A surface that mixes greasy side chains, charged groups and exposed backbone poses a chemical problem: a binder must cover the hydrocarbon closely while leaving the polar atoms either paired or in water. Here that surface is formed by strands and loops of an LppP/LprE family lipoprotein from Corynebacterium marinum, and the binder is a helical protein of 72 residues. All structures are models, and the effects on binding are computed estimates that no experiment has tested.

Target sequence: MRQVPSLEPPGEGWEFHGQSNYDPCADLSYALVWVTGSTHPLKQNQLIPFHRGEYLGVGLLEPQSMYVADADADSVRTRVIDFEAMERDEAPSAAAELYRSDLIFRWNGERVETAGKIPRQPVAGSILY

Starting binder: MSASELLEALRQFDLEELRQDARIVSAFLQRMRDNGGADAARKSRRNPRIRRAFNRLLREGAEYQRLLRALQ

Structure prediction before any mutation:
Amino acid sequence: MRQVPSLEPPGEGWEFHGQSNYDPCADLSYALVWVTGSTHPLKQNQLIPFHRGEYLGVGLLEPQSMYVADADADSVRTRVIDFEAMERDEAPSAAAELYRSDLIFRWNGERVETAGKIPRQPVAGSILY
Amino acid sequence: MSASELLEALRQFDLEELRQDARIVSAFLQRMRDNGGADAARKSRRNPRIRRAFNRLLREGAEYQRLLRALQ
């Protein structure tokens, strides 16, 4: 039996490609997913955070073009392309690596906090729920 | 949307179903961690229960989280 994942949610589907450091003993671990069916010129991702193995919701309000550069037992450091700055500068997609910056997710003892710019969000350092 | 409308929308979420989806995803990730994860992408796409759980967490979990933020 075959499912058609890209047709089920309106406009968007999601695929897991194996990127995760899931650990039920860690204060923070993650799974990274790819958004499919998007017309965005750069591959986009969503992050699924876990606290000691428990799902916390999604890590981002909007999917971002990013990769995980580093992770330990209580933090995940991502490198996010600032697509807003690219659009403003009329930069080609080949220049995307010039627009990367850190976005760090960290367990603060109570919830996941973010540090760094999240493109198309009004306030840097938004706190996850 | 008013606070009472937000609370009603939140009450309509099936949190037990969302928790079950989260358990399916975390159990899969645990098995991948235990087994080295070489075929994880293919297994998740070929298993409709796992794939549905990922998709529901990403869709329904995000909406639940957005509603909670709107109450603040």
């Amino acid at each position: 039996m075959r499912q058609v994942p890209s047709l089920e949610p309106p406009g968007e589907g999601w695929e897991f490609h194996g990127q995760s450091n899931y650990d039920p003993c860690a204060d923070l671990s993650y799974a990274l997913v790819w958004v499919t069916g998007s017309t965005h010129p750069l591959k986009q991702n969503q992050l699924i955070p876990f606290h000691r193995g428990e799902y916390l919701g999604v890590g981002l309000l909007e999917p971002q073009s990013m990769y995980v550069a580093d992770a330990d037992a209580d933090s995940v450091r991502t490198r996010v392309i600032d697509f807003e700055a690219m659009e403003r500068d009329e930069a080609p997609s080949a220049a995307a690596e010039l627009y990367r910056s850190d976005l760090i997710f960290r367990w603060n003892g109570e919830r996941v906090e973010t540090a760094g710019k999240i493109p198309r969000q009004p306030v840097a350092g938004s706190i996850l729920y | 949307m008013s606070a009472s409308e937000l609370l009603e929308a939140l009450r309509q979420f099936d949190l037990e179903e969302l928790r079950q989806d989260a358990r399916i995803v975390s159990a899969f990730l645990q098995r991948m961690r235990d087994n080295g994860g070489a075929d994880a992408a293919r297994k998740s796409r070929r298993n409709p229960r796992i794939r549905r759980a990922f998709n529901r967490l990403l869709r329904e979990g995000a909406e639940y989280q957005r509603l909670l933020r709107a109450l603040q």

Edits always refer to the binder. Each design is built on the best so far, called the incumbent, and compared with it. The starting binder holds that place first.

What happens when M32Y, R45T, R51F and R52S are made together?

Prediction: The design comes out behind. In helix 2, Tyr32 keeps methionine's contact with target Phe16, also reaches target Gly18 and hydrogen-bonds to its backbone. In helix 3, Thr45 only grazes target Glu15, which arginine rested against. Phe51 brushes the target and Ser52 stays clear. Removing three arginines may matter, but no single edit can be blamed.

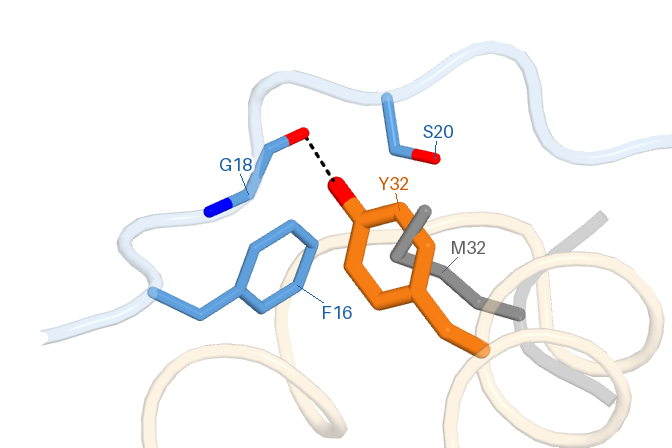
M32Y near target Phe16, Gly18 and Ser20, with the old side chain in gray, the new in orange and target residues in blue, as in every close-up. The close-ups each come from a single predicted structure, whose polar contacts are dashed; the text goes by what most predictions agree on, which may be fewer bonds.

How does the binder fare with M32L, R33Y, A41W and R66V?

Prediction: It falls far behind, and the model cannot place it reliably. In the incumbent, Met32 touches target Phe16, Arg33 forms a salt bridge with target Asp23, Ala41 lies against target His17, and Arg66 hydrogen-bonds to the backbone of target Leu61. Tyrosine cannot supply the bridge's positive charge, and tryptophan may crowd the alanine's site; either could contribute.

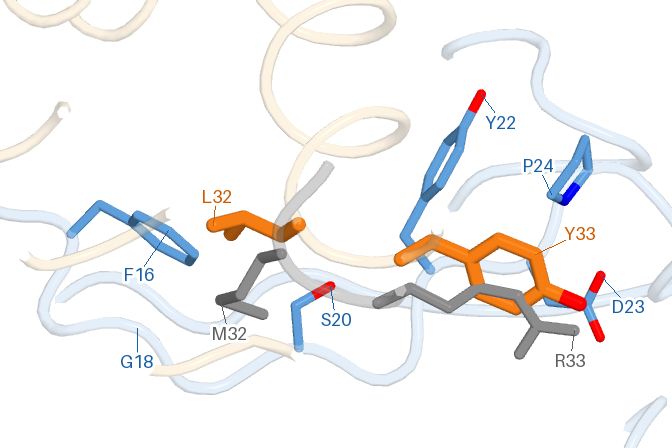
R33Y and M32L near target Phe16, Tyr22 and Asp23.

What follows from V25T, A40M, R45I and F54Y?

Prediction: This design ends far behind, with no trustworthy binding geometry. Val25 originally skims target Phe50, Ala40 has no lasting partner, and Arg45 meets target Glu15. Phe54, in helix 4, nestles among target Phe16, Val33 and Ile48. A tyrosine hydroxyl could be costly in such nonpolar surroundings, although the edits are not separated.

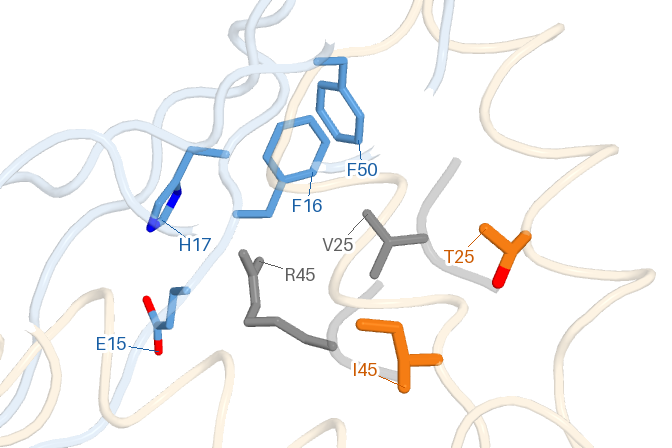
R45I and V25T, laid onto the earlier pose, near target Glu15, Phe16 and Phe50.

What does R51H do alone?

Prediction: It leaves the design behind the incumbent. Arg51, in helix 4, has no steady partner on the target, and histidine merely brushes target Trp14. The contacts do not explain the loss. Arginine's charge or its preference for helices might count, which would also fit the earlier design containing R51F.

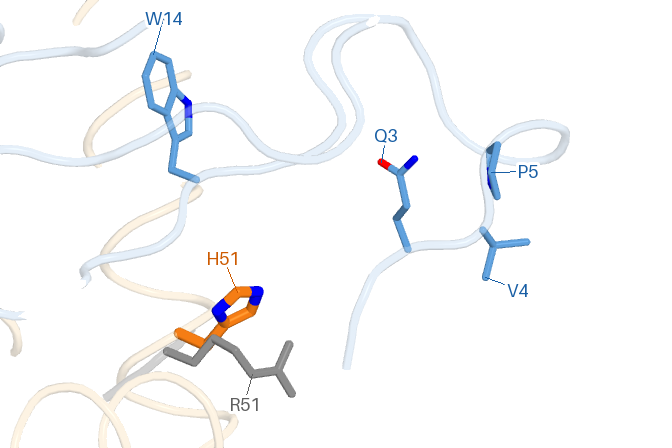
R51H near target Gln3, Val4, Pro5 and Trp14.

Where do A40L, F54V, N55L and R66D take the design?

Prediction: It lands far behind, and its position on the target is uncertain. Ala40 has no contact to lose. Valine, however, is much smaller than the Phe54 ring, and leucine lacks the amide with which Asn55 can hydrogen-bond to the backbone of target Trp14. Asp66 shortens the side chain and reverses the charge beside target Leu61. Several losses probably add up.

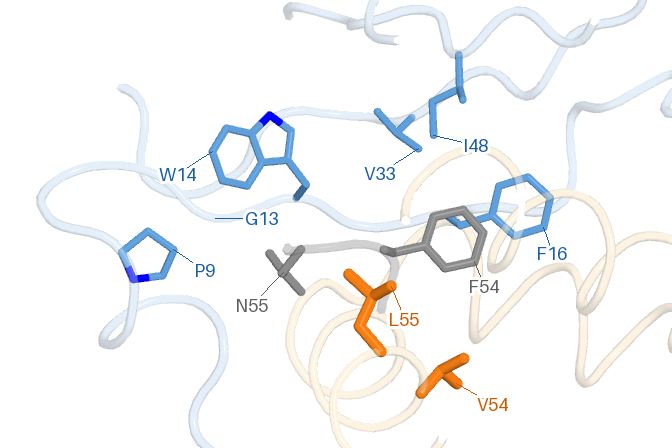
F54V and N55L, laid onto the earlier pose, near target Trp14, Phe16, Val33 and Ile48.

What is the combined effect of Q30G, R33F, A62Q and Q65R?

Prediction: The result is far behind the incumbent. Gly30 gives up most of glutamine's contact with target Tyr22 and Pro24, and Phe33 touches target Asp23 without the salt bridge. Gln62 adds hydrogen bonds to target Gln46 and the Leu61 backbone, while Arg65 moves its position's backbone bond from target Val58 to Leu56. Binder Arg66 loses its bond to target Leu61, and Arg45 leaves target Glu15. The new bonds apparently fail to cover these losses.

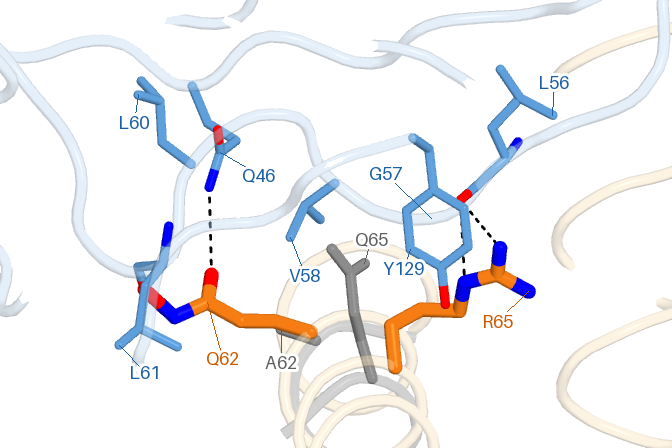
Q65R and A62Q near target Gln46, Leu56, Val58 and Leu61.

How do F28Y, L29F, M32E and A62V compare with the incumbent?

Prediction: They come out far behind, and the binder shifts on the target. Tyr28 still meets target Phe16, and Phe29 keeps leucine's partners, target Phe16, Tyr22, Ala31 and Phe50. Glu32 lets go of target Phe16, while Val62 adds target Leu7 to its contact with Val58. The shift pulls binder Phe54 off target Phe16 and breaks the backbone bond from binder Leu57 to target Tyr55, though binder Ser26 gains a bond to that tyrosine's backbone. Extra bulk in helix 2 may be displacing the binder.

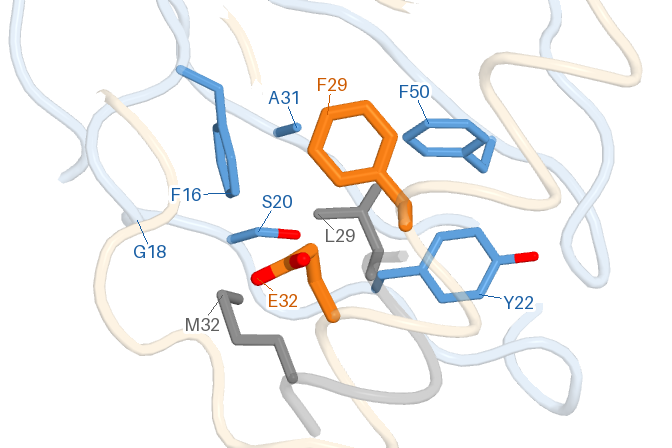
L29F and M32E near target Phe16, Tyr22, Ala31 and Phe50.

What comes of A41F, R52Q, L57W and R66W?

Prediction: The design trails far behind, without a dependable placement. Large rings replace Ala41 against target His17, Leu57 against target Tyr55, and Arg66 against target Leu61, whereas Arg52 has no steady contact. The rings may need more room than these occupied sites offer.

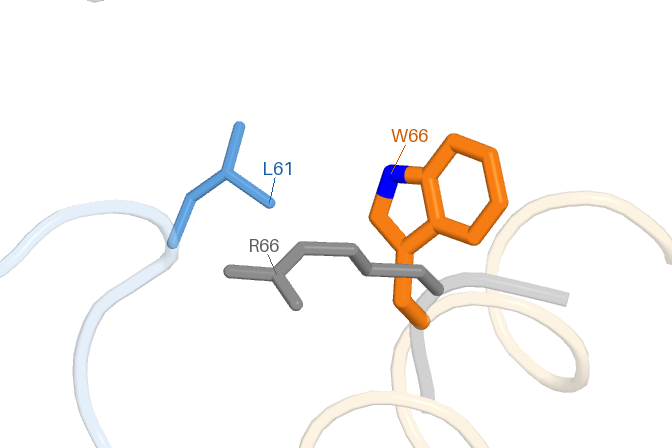
R66W, laid onto the earlier pose, beside target Leu61.

What happens with S26E, L29A, A41S and Q65F?

Prediction: Far behind is where this design finishes, and the model settles on no convincing complex. Alanine removes most of the Leu29 side chain from the hydrophobic patch around target Phe16 and Phe50, a plausible cause. But Glu26 also brings charge beside target Tyr22, Ser41 adds a hydroxyl near target His17, and Phe65 discards the amide near the backbone of target Val58.

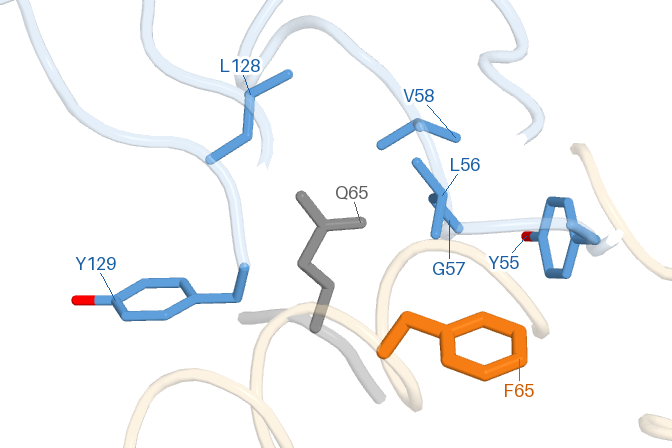
Q65F, laid onto the earlier pose, near target Gly57, Val58 and Leu128.

What does G37P do alone?

Prediction: It comes out ahead and becomes the incumbent. Glycine, in helix 3, has no steady target contact, whereas proline rests against target Gly18. Elsewhere, binder Ser44 reaches target Phe16, and binder Phe13 and Glu60 engage target Arg2, the latter through a salt bridge. Binder Met32 and Arg45 lose their contacts with target Phe16 and Glu15. The gain may come from giving position 37 a side chain that reaches the target loop, along with a less flexible backbone.

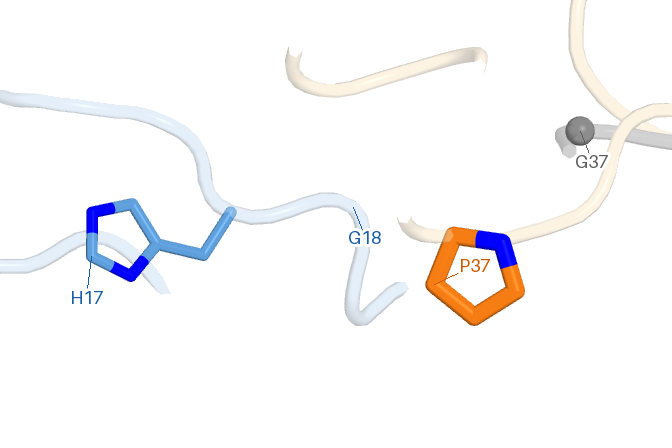
G37P near target His17 and Gly18, with the old binder laid onto the new pose.

With Pro37 carried forward, how do E17D, A41L, F54M and L57M fare?

Prediction: The design drops far behind. Asp17, like the glutamate, stays off the target. Leu41 spreads from target His17 onto Phe16 and Gly18, and Met57 adds target Ile48 while keeping Tyr55. Met54, though, retains target Phe16 but loses Val33 and Ile48, and binder Pro37 and Ser44 lose their contacts. Wider coverage at the edge may be a poor trade for filling the hydrophobic center.

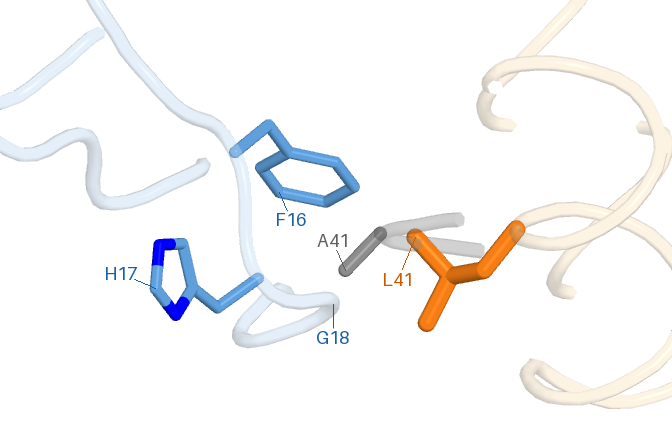
A41L near target Phe16, His17 and Gly18.

What is the effect of S44H?

Prediction: The design comes out level, so serine stays. Histidine keeps the contact from helix 3 to target Phe16 and adds target Glu15, while binder Gln65 picks up target Tyr129. This position seems to accept a larger polar side chain without rewarding it.

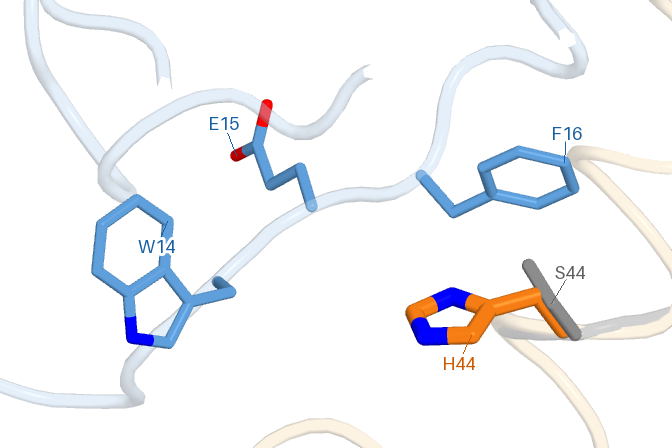
S44H near target Trp14, Glu15 and Phe16.

Where do Q30F, P37D, E60Q and Q65D leave the design?

Prediction: It roughly ties with the incumbent and is not kept. Phe30 covers target Tyr22 and Pro24 as glutamine does, and Asp37 still reaches target Gly18, suggesting that proline is not the only option there. Gln60 forfeits the salt bridge to target Arg2. Asp65 hydrogen-bonds to the backbone of target Gly59 as well as Val58. These edits may each be mild, or gains and losses may cancel.

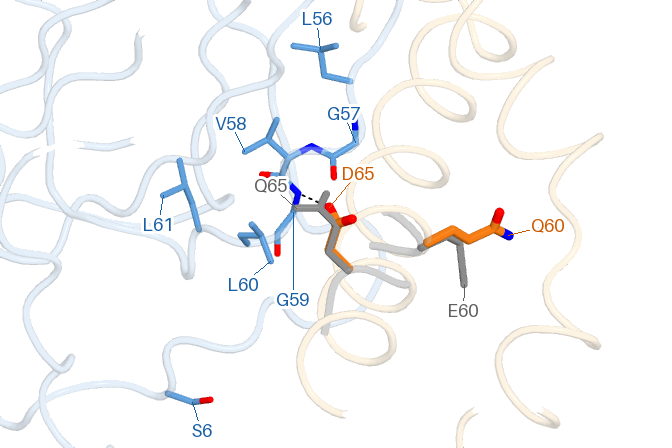
Q65D and E60Q near target Gly57, Val58 and Gly59.

What does E63R do alone?

Prediction: Neither design comes out ahead, and the incumbent stays. Glu63, in helix 4, only grazes target Arg2, and arginine finds no steady partner. Binder Phe13 and Glu60 also let go of target Arg2, which suggests that these contacts are worth little.

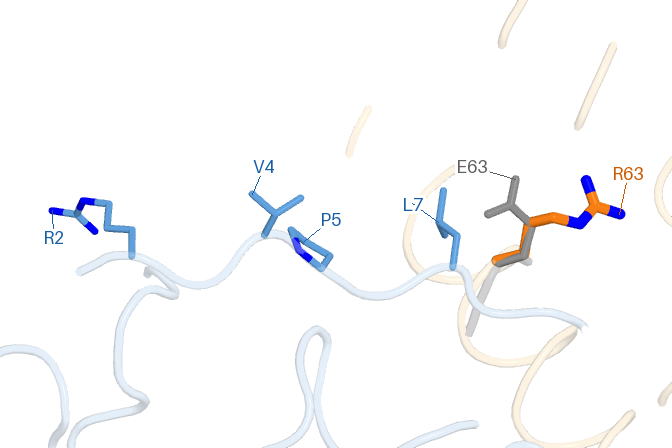
E63R near target Arg2, Val4, Pro5 and Leu7.

How does the binder respond to N55I?

Prediction: It comes out behind. Asn55 lies against target Trp14 and hydrogen-bonds to its backbone, whereas isoleucine makes no lasting contact. Binder Pro37 also leaves target Gly18, and Gln65 sits less closely on target Val58, although Met32 regains target Phe16. The likely lesson is that this spot calls for a small polar partner for the backbone, despite the aromatic ring nearby.

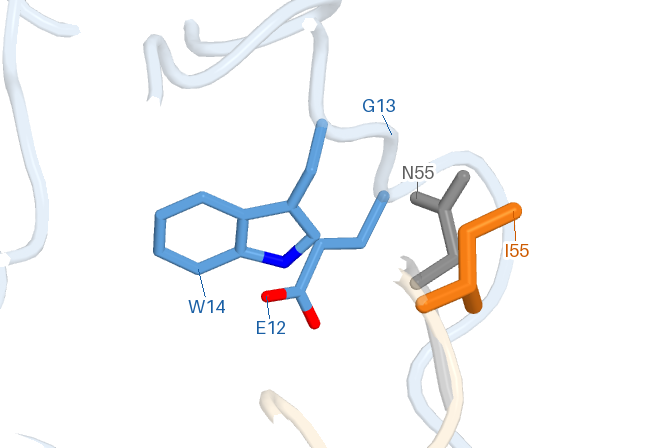
N55I near target Glu12, Gly13 and Trp14.

What follows from F54L?

Prediction: This one edit puts the design far behind. Leucine keeps target Val33 but no longer spans to Phe16 and Ile48. Binder Met32 settles onto target Phe16, Gly18 and Ser20, while the salt bridges from binder Glu60 to target Arg2 and from binder Arg66 to target Glu62 disappear. Hydrophobicity alone seems insufficient: the site appears to need a broad, nonpolar ring, consistent with the designs carrying valine, methionine or tyrosine here.

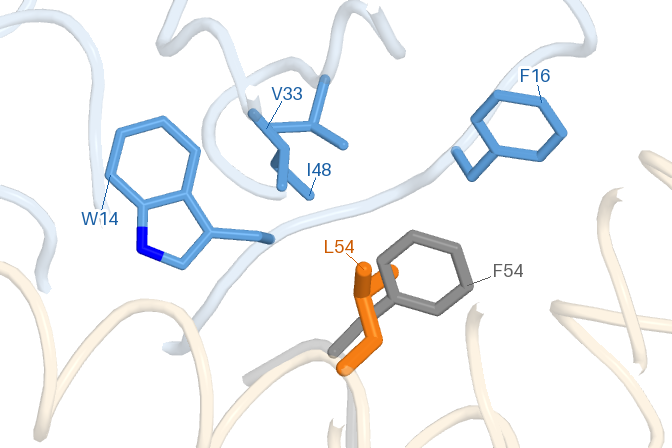
F54L near target Trp14, Phe16, Val33 and Ile48.

What is the combined effect of L29P, Q30R, A40Q and N55W?

Prediction: The design falls far behind, and no binding mode can be trusted. Proline removes the Leu29 side chain from the hydrophobic patch and probably distorts helix 2. Tryptophan replaces the small amide that bonds to target Trp14. Gln30, against target Tyr22 and Pro24, and Ala40, skimming target Phe16 and Gly18, change too, so the cause remains open.

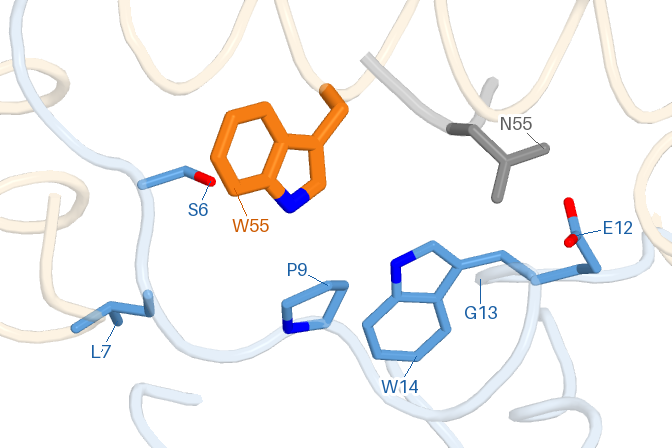
N55W, laid onto the earlier pose, near target Pro9, Gly13 and Trp14.

How do M32S, E60D, A62T and E63R fare together?

Prediction: They come out ahead, and all four are carried forward. Position 32 has no steady target contact before or after. Asp60 gives up the salt bridge to target Arg2, and Thr62 touches target Val58 more lightly than alanine does. Arg63 now forms a salt bridge with target Glu8. That pairing may help, but E63R alone brings neither the bridge nor a gain, so the credit belongs to the combination.

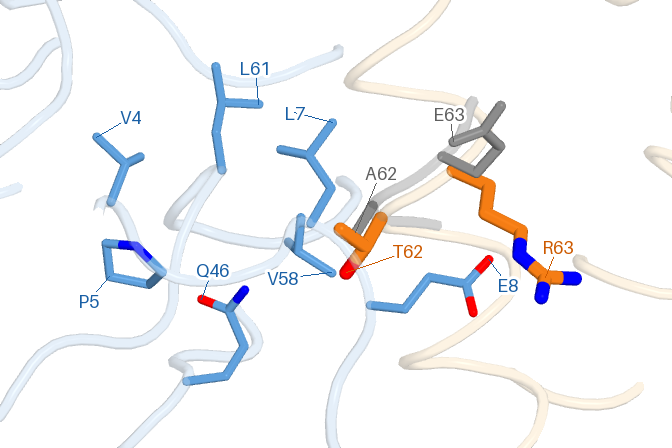
A62T and E63R near target Glu8, Gln46, Val58 and Leu61.

This design is the best overall. With G37P, M32S, E60D, A62T and E63R, it comes out far ahead of the start in the prediction, and its interface is modeled with confidence.

Final binder: MSASELLEALRQFDLEELRQDARIVSAFLQRSRDNGPADAARKSRRNPRIRRAFNRLLRDGTRYQRLLRALQ

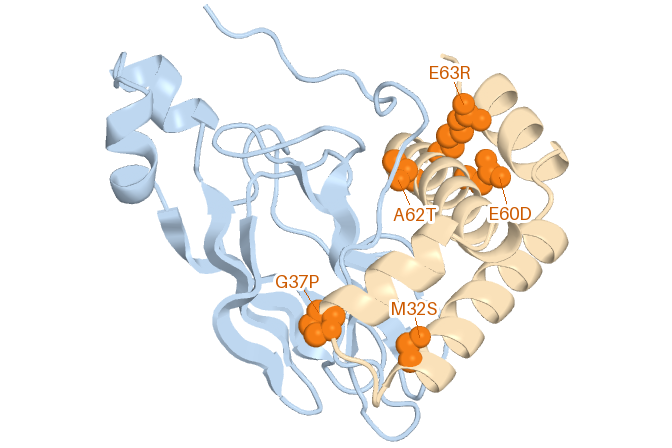
The final complex, with the target in pale blue, the binder in pale orange and the side chains that differ from the start as orange spheres.

The predictions favor a closely fitted hydrophobic center. Binder position 54 needs phenylalanine to span target Phe16, Val33 and Ile48. Leu29 covers target Phe16, Tyr22, Ala31 and Phe50, and every design replacing it falls far behind, though always with other edits. Binder Phe28 against target Phe16, Leu57 against target Tyr55, and the unedited Leu58 against target Trp14, Val33, Gln46 and Ile48 complete this center.

Around it, the predictions favor polar side chains with suitable partners: Asn55 for the backbone of target Trp14, and a hydrogen-bonding residue such as Gln65 for that of target Val58. Binder Arg33, Arg63 and Arg66 pair with target Asp23, Glu8 and Glu62, respectively, although none is shown to help independently. Pro37 suits the loop at target Gly18, and Arg51 is worth keeping despite having no steady contact.

The changes to avoid are a smaller side chain at 54, a hydrophobic one at 55 and, less certainly, added bulk at 41 or large rings at 57 and 66. Extra contacts at the rim bring no predicted advantage when the center loses its fit.